# Editing a minibinder against a bacterial GFA family protein

The target was a GFA family protein from bacteria.

Target sequence: MAAGRCLCGGVRYEIAGELAQPIACHCSQCARTSGNFAAMAACKSEDLRLSAAETLRWYQSSENAQRGFCSRCGGNLFWKTVPGVETYVTVGTLDRPTGLRLSEHIYVGSKSDFYDLTDGLPQKHEW

Starting binder sequence: YSAMNYMFYLARRYLRQKKLPSAAEREEIRRGLEENPDKYSEDERAVLYEVLAAMETGEPAVFEEAILGPAFKEIKRKKYLAGYQ

Here is the predicted structure of the unmutated complex.
């Protein structure tokens, strides 16, 4: 059972199921919310349990999607469609060791100009 | 429940795992589209029914072509992202 939290602990979660291997999203929203890009792993939303949510806030980042973040420390934890059946967790918020490996890059067509992708993983222009 | 979001999920799952939608999953999409005719624009409905028809063939290549098509990618981009560059 994987578990994670934001920096301050105001948001804590557990995942009672599988996590997909992470994808790195280079879209403009991930750049602005996560600082560069977001590495995210999907789980079934029904498998995600919040053990602390005192500081959790949701931002409707597009018509169909919300981003979950900590209002106290600013940590970005979640992306999901609303309604939907999957939630993506920002894998940097998981307790280590995660046992996960980055599997691909998405939305590389809008990637920021200040870094290159050199790890040889698959790159998708869109998702 | 959103049939559109569920279709987006099934497309992502296919690209990740090559698992085609089941008959029950296809029927759930069809029911959602039929029961909520005004939820989507005419253009959106046309694309969603095109992808549903591709699902119903049971053929991976037909489904993959539909979900990688420019029309389906465009509605997905608009619904997922704001401010795409």
């Amino acid at each position: 059972m994987a578990a994670g939290r934001c920096l301050c602990g105001g948001v804590r979660y557990e995942i009672a199921g599988e996590l997909a291997q992470p994808i790195a999203c280079h879209c403009s929203q991930c750049a602005r919310t996560s600082g560069n890009f977001a590495a995210m792993a999907a789980c079934k939303s029904e498998d995600l349990r919040l053990s602390a949510a005192e500081t959790l806030r949701w931002y409707q980042s597009s018509e169909n999607a919300q981003r979950g973040f900590c209002s106290r420390c600013g940590g970005n934890l979640f992306w999901k469609t609303v309604p939907g059946v999957e939630t993506y967790v920002t894998v940097g918020t998981l307790d280590r060791p995660t046992g996960l490996r980055l599997s691909e890059h998405i939305y590389v067509g809008s990637k920021s100009d200040f870094y290159d992708l050199t790890d040889g993983l698959p790159q998708k222009h869109e998702w | 429940y959103s049939a559109m979001n569920y279709m987006f999920y099934l497309a992502r799952r296919y690209l990740r795992q090559k698992k085609l939608p089941s008959a029950a999953e296809r029927e759930e999409i069809r029911r959602g589209l039929e029961e909520n005719p005004d939820k989507y624009s005419e253009d959106e409905r046309a694309v969603l029914y095109e992808v549903l028809a591709a699902m119903e063939t049971g053929e991976p290549a037909v489904f993959e072509e539909a979900i990688l098509g420019p029309a389906f990618k465009e509605i997905k981009r608009k619904k997922y992202l704001a401010g795409y560059q």

All complexes were modeled, and every binding outcome was predicted from them rather than measured.

## 1. Y80E

The Y80E edit, in binder helix 5, was predicted to be very harmful. Tyr80 had rested against target Trp79, Thr81 and Trp127, while its backbone hydrogen-bonded to target Ser62. With glutamate there, the model found no reliable binding position. A small, charged side chain probably made a poor substitute for an aromatic ring among tryptophans. The starting design remained the current lead.

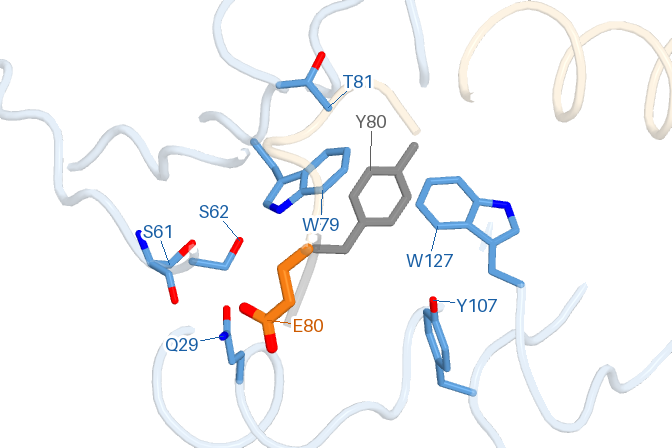
Y80E overlaid on the earlier pose near target Trp79, Thr81 and Trp127, with the old side chain gray, the new one orange and target residues blue. Each close-up shows one of several predicted models, with close polar atoms joined by dashes; a bond that most other predictions lack is treated as absent in the text.

## 2. A82G+Y84H

Combining A82G+Y84H in the binder's C-terminal loop made binding less likely, by the model. The Ala82 backbone had hydrogen-bonded to target Gln29, and Tyr84 had lain against target Ser110. The variant could not be placed with confidence and was dropped. Glycine may have loosened the loop, or histidine may have packed less well, but the two effects could not be separated.

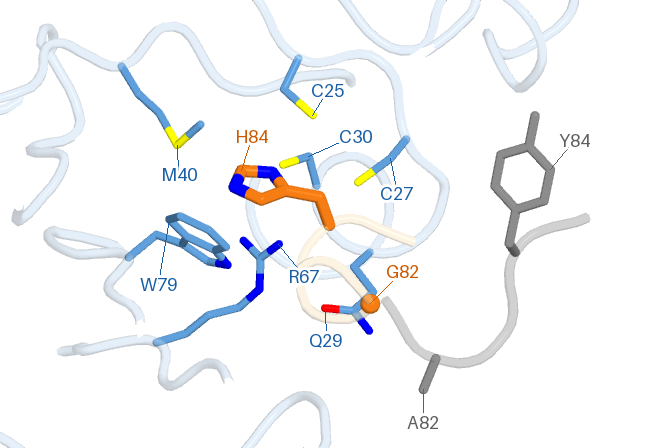
A82G+Y84H overlaid on the earlier pose, with target Cys27, Gln29 and Trp79.

## 3. R12A

With R12A in helix 1, the design was expected to be a much weaker binder. Arg12 had formed a salt bridge with target Glu86, hydrogen-bonded to target Tyr88, and leaned on that tyrosine and target Trp127. No dependable complex emerged with alanine, whose methyl group presumably offered neither the reach nor the polar tip for this site. Arg12 was kept.

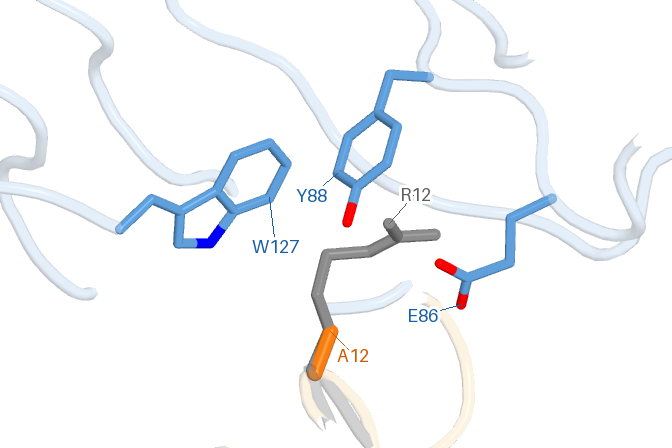
R12A superimposed on the earlier pose beside target Glu86, Tyr88 and Trp127.

## 4. Y9R

Y9R, also in helix 1, left the binder far less likely to bind, by the model. Tyr9 had covered target Val85 and Glu86, whereas the arginine variant had no well-defined placement and was discarded. A nearby glutamate can make a positive charge look attractive, but the result suggested that the ring's flat packing surface mattered more here.

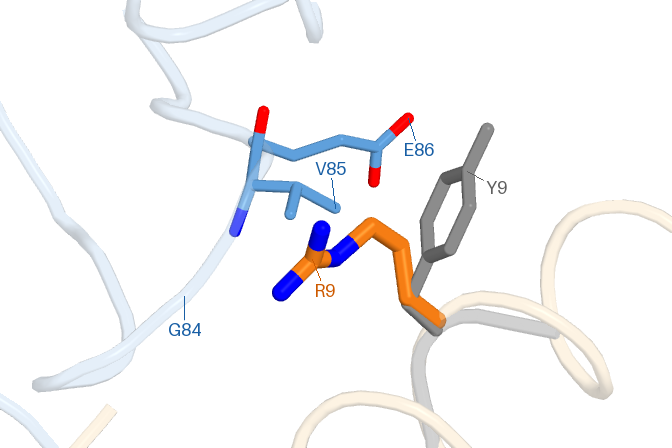
Y9R overlaid on the earlier pose beside target Gly84, Val85 and Glu86.

## 5. K79S

The model predicted that K79S, in helix 5, would be very harmful. Binder Lys79 had lain along the target loop at Glu63 and Asn64, forming a salt bridge with Glu63, while its backbone hydrogen-bonded to target Ser62 and Asn64. The serine variant gave no convincing complex. Serine has the same backbone groups, so the lost side-chain packing and charge were the likelier cause. The current lead stood.

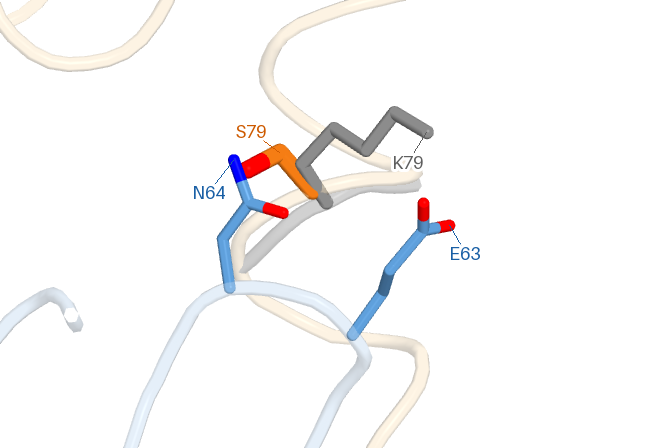
K79S laid onto the earlier pose next to target Glu63 and Asn64.

## 6. K79N

K79N, at the same binder position, was expected to give a much weaker binder. Lysine's contacts with target Glu63 and Asn64 gave way to an uncertain placement. Asparagine can donate and accept hydrogen bonds, but it is short and neutral, and polarity alone apparently did not suffice. The edit was set aside.

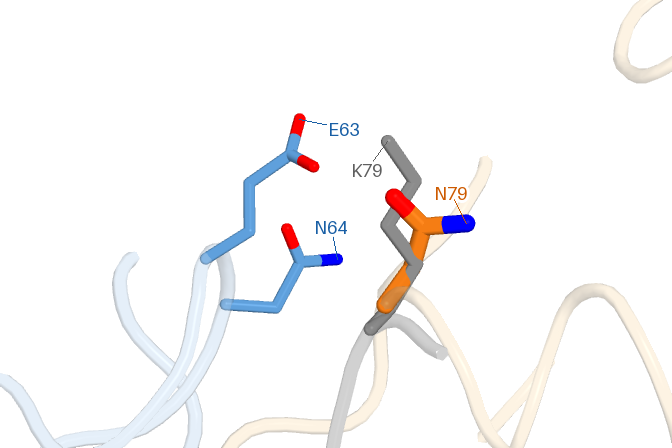
K79N superimposed on the earlier pose near target Glu63 and Asn64.

## 7. K79Q

The K79Q variant was far less likely to bind than the current lead, by the model. Glutamine comes closer to lysine's length, yet it cannot form the salt bridge with target Glu63, and again no reliable arrangement appeared. Extra reach with a neutral amide seemed inadequate for this loop, so the starting design was retained.

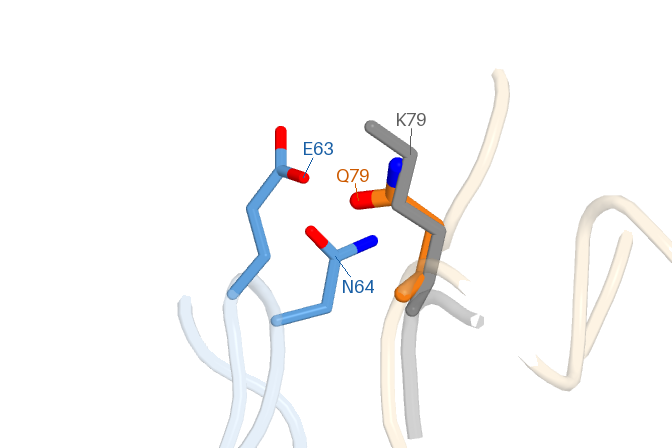
K79Q overlaid on the earlier pose with target Glu63 and Asn64.

## 8. E27A+L68Q

Together, E27A+L68Q, in binder helices 2 and 4 respectively, were predicted to be helpful. Neither position touched the target consistently before or after the change, although binder Lys73 newly settled against target Glu126.

The contacts did not explain how the edits produced this gain. An indirect effect on the arrangement of the helices was possible, and neither edit could be credited alone. Both were carried forward in what became the current lead.

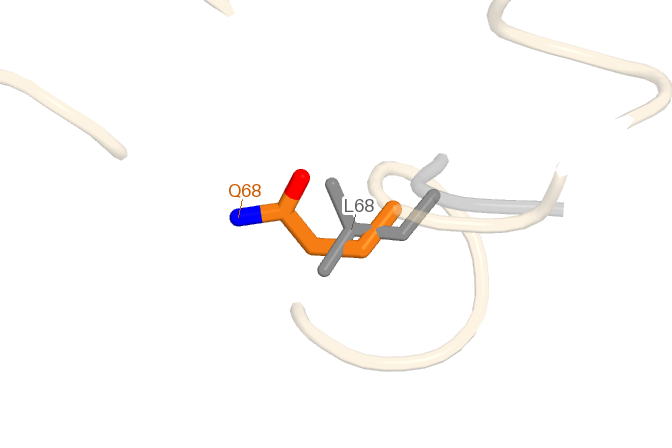
The L68Q edit, with no target residue near enough to be drawn.

## 9. R12H+R77M

Adding R12H+R77M, in helices 1 and 5, was expected to weaken the binder greatly. Arg12 had engaged target Glu86, Tyr88 and Trp127, while Arg77 had only grazed target Glu126. The model could not settle on a complex for the variant. Given the R12A result, the shorter, mostly neutral histidine was the more natural suspect, though methionine could also have contributed. Neither edit was kept.

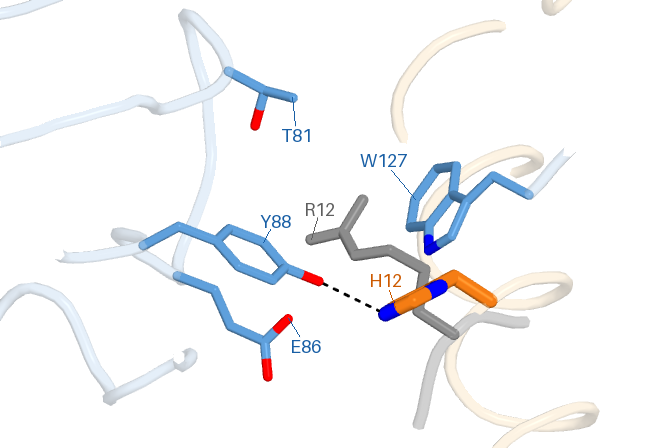
R12H with target Thr81, Glu86, Tyr88 and Trp127.

## 10. R12Y

By the model, R12Y made binding much less likely. Binder Arg12 had combined packing against target Tyr88 and Trp127 with polar bonds to target Glu86 and Tyr88, but tyrosine yielded no trustworthy placement. Bulk and a hydroxyl group apparently could not replace a long, flexible, positively charged side chain. The current lead was unchanged.

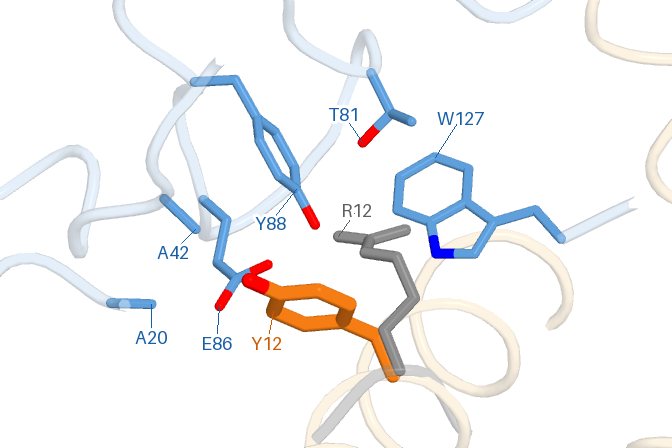
R12Y laid onto the earlier pose near target Glu86, Tyr88 and Trp127.

## 11. L81F

With L81F, at the end of helix 5, the design was expected to be a stronger binder. Leu81 had sat against target Cys27 and Tyr107, with a backbone hydrogen bond to target Gln29. Phe81 kept the Tyr107 contact and exchanged the others for packing against target Trp79 and Trp127. Its larger, flat ring plausibly fitted this aromatic cluster better.

Elsewhere, binder Arg12 lost its salt bridge to target Glu86 and its hydrogen bond and packing with target Tyr88, suggesting that those contacts alone did not account for arginine's value. L81F joined the current lead.

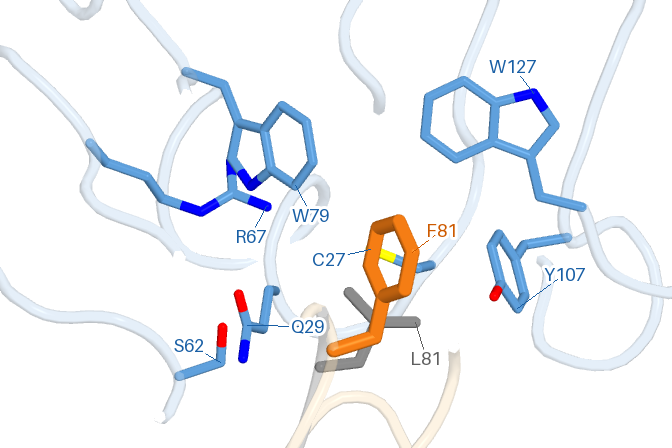
L81F among target Cys27, Gln29, Trp79, Tyr107 and Trp127.

## 12. N5Q

The helix 1 edit N5Q was predicted to be highly harmful. Binder Asn5 had hydrogen-bonded to target Asn64 and to the backbone of target Val82 and Pro83, while touching target Thr81. The glutamine variant lacked a clear binding position and was not kept. Glutamine carries the same amide one methylene farther out, which probably disrupted closely spaced hydrogen bonds. Even a conservative edit can be costly where geometry is tight.

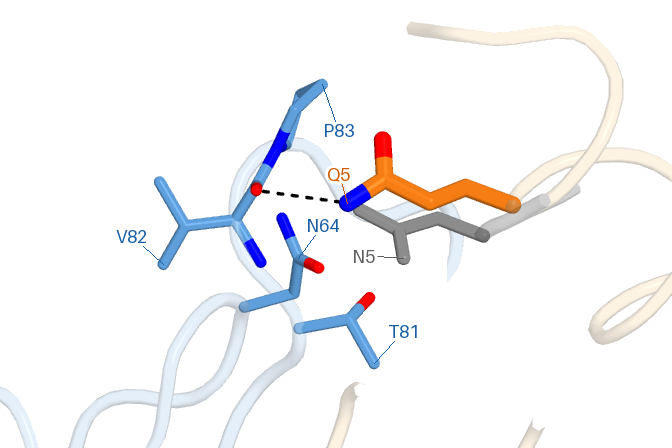
N5Q beside target Asn64, Thr81, Val82 and Pro83.

## 13. K79E

Reversing a binder charge with K79E made the design far less likely to bind, by the model. Lys79 had still been paired with target Glu63 and packed along target Asn64, and no credible complex formed with glutamate. Repulsion from Glu63 may have added to the damage, although the neutral replacements had already fared very poorly without it. Lysine stayed.

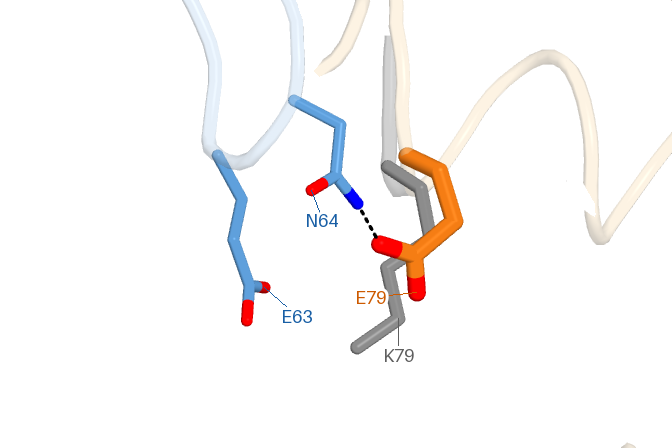
K79E next to target Glu63 and Asn64.

## 14. R16V

R16V, farther along helix 1, was expected to produce a much weaker binder. In the current lead, Arg16 made a salt bridge with target Glu86 and a hydrogen bond with target Tyr88. The valine variant could not be positioned reliably and was dropped. Valine can make neither interaction, and its branched shape is less suited to helices, so both effects may have played a part.

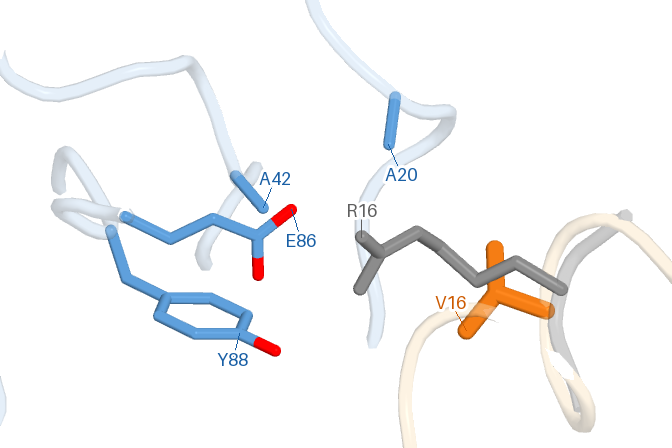
R16V overlaid on the earlier pose with target Ala20, Ala42, Glu86 and Tyr88.

## 15. R77K+K79H

The helix 5 pair R77K+K79H was predicted to be harmful. Binder Arg77 had by then formed a salt bridge with target Glu126, whereas Lys77 only brushed that residue and target Tyr107. Binder His79 hydrogen-bonded to target Glu63 and Asn64 and kept the packing and backbone bond with Asn64, but lacked lysine's salt bridge. Binder Asn5 also lost its contacts with target Asn64 and Thr81.

Weaker charge pairing and the disturbance at Asn5 could explain the decline, which could not be assigned to either edit alone. The current lead was retained.

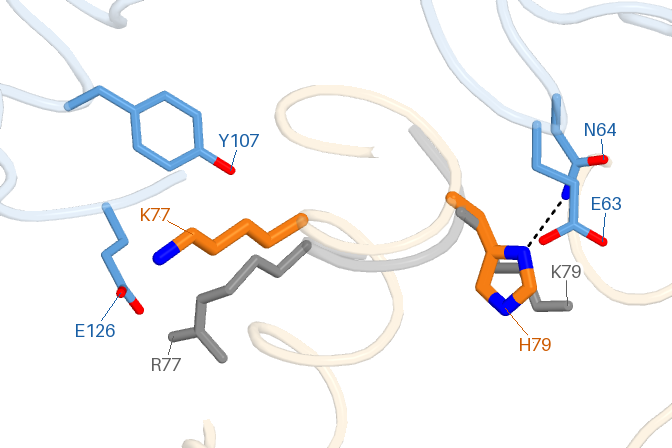
R77K+K79H with target Glu63, Asn64, Tyr107 and Glu126.

## 16. Y1Q

Y1Q, at the binder's N-terminus, made the design more likely to bind, by the model. Tyr1 had made only glancing contact with target Pro83, and Gln1 touched target Pro83 and Val85 just as lightly. Farther away, binder Arg12 regained its salt bridge with target Glu86 and its hydrogen bond and packing with target Tyr88, while binder Phe8 lost its packing against target Trp79 and Thr81.

The edited residue's own contacts explained little, though a small shift of helix 1 might have been responsible. The edit was kept.

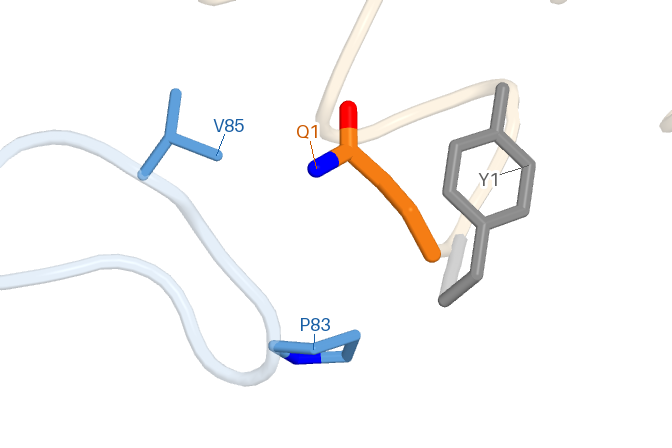
Y1Q near target Pro83 and Val85.

## The final design

The best design overall carried Y1Q+E27A+L68Q+L81F. It was expected to be a much stronger binder than the starting design, and its interface was modeled with confidence.

Final binder sequence: QSAMNYMFYLARRYLRQKKLPSAAERAEIRRGLEENPDKYSEDERAVLYEVLAAMETGEPAVFEEAIQGPAFKEIKRKKYFAGYQ

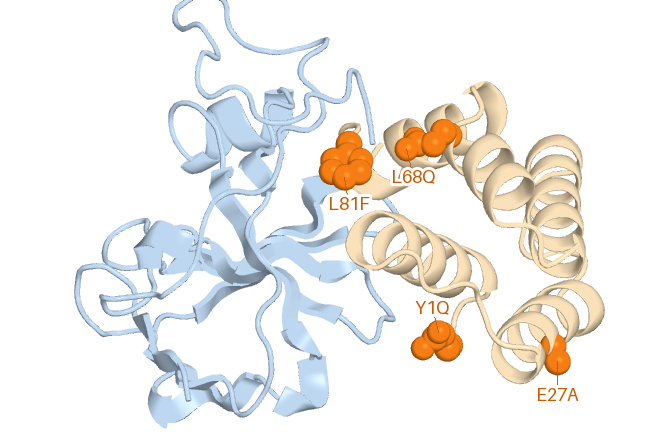
The whole final complex, with the target pale blue, the binder pale orange and the side chains changed by Y1Q+E27A+L68Q+L81F as orange spheres.

## What this target wants from a binder

On binder helix 5, the predictions favored aromatic side chains at positions 80 and 81, facing the target patch of Trp79, Thr81, Tyr107 and Trp127. Tyrosine was much preferred to glutamate at 80, and phenylalanine did better than leucine at 81. Position 79 favored lysine, long and positive enough to lie along target Asn64 and pair with target Glu63.

On binder helix 1, they favored asparagine's short amide at 5 for target Asn64 and the nearby target backbone, tyrosine at 9 over target Val85 and Glu86, and arginines at 12 and 16 for target Glu86 and Tyr88.

The predictions argued against short, neutral or acidic replacements for binder Lys79, small or aromatic ones for Arg12, valine at 16, a longer amide at 5, and the charged replacements tried for Tyr9 and Tyr80. The pairs A82G+Y84H and R77K+K79H were also disfavored. Apart from Phe81, the predicted gains came from the rim of the interface or beyond it, through Gln1 and the Ala27 and Gln68 pair, with the main contact residues left in place.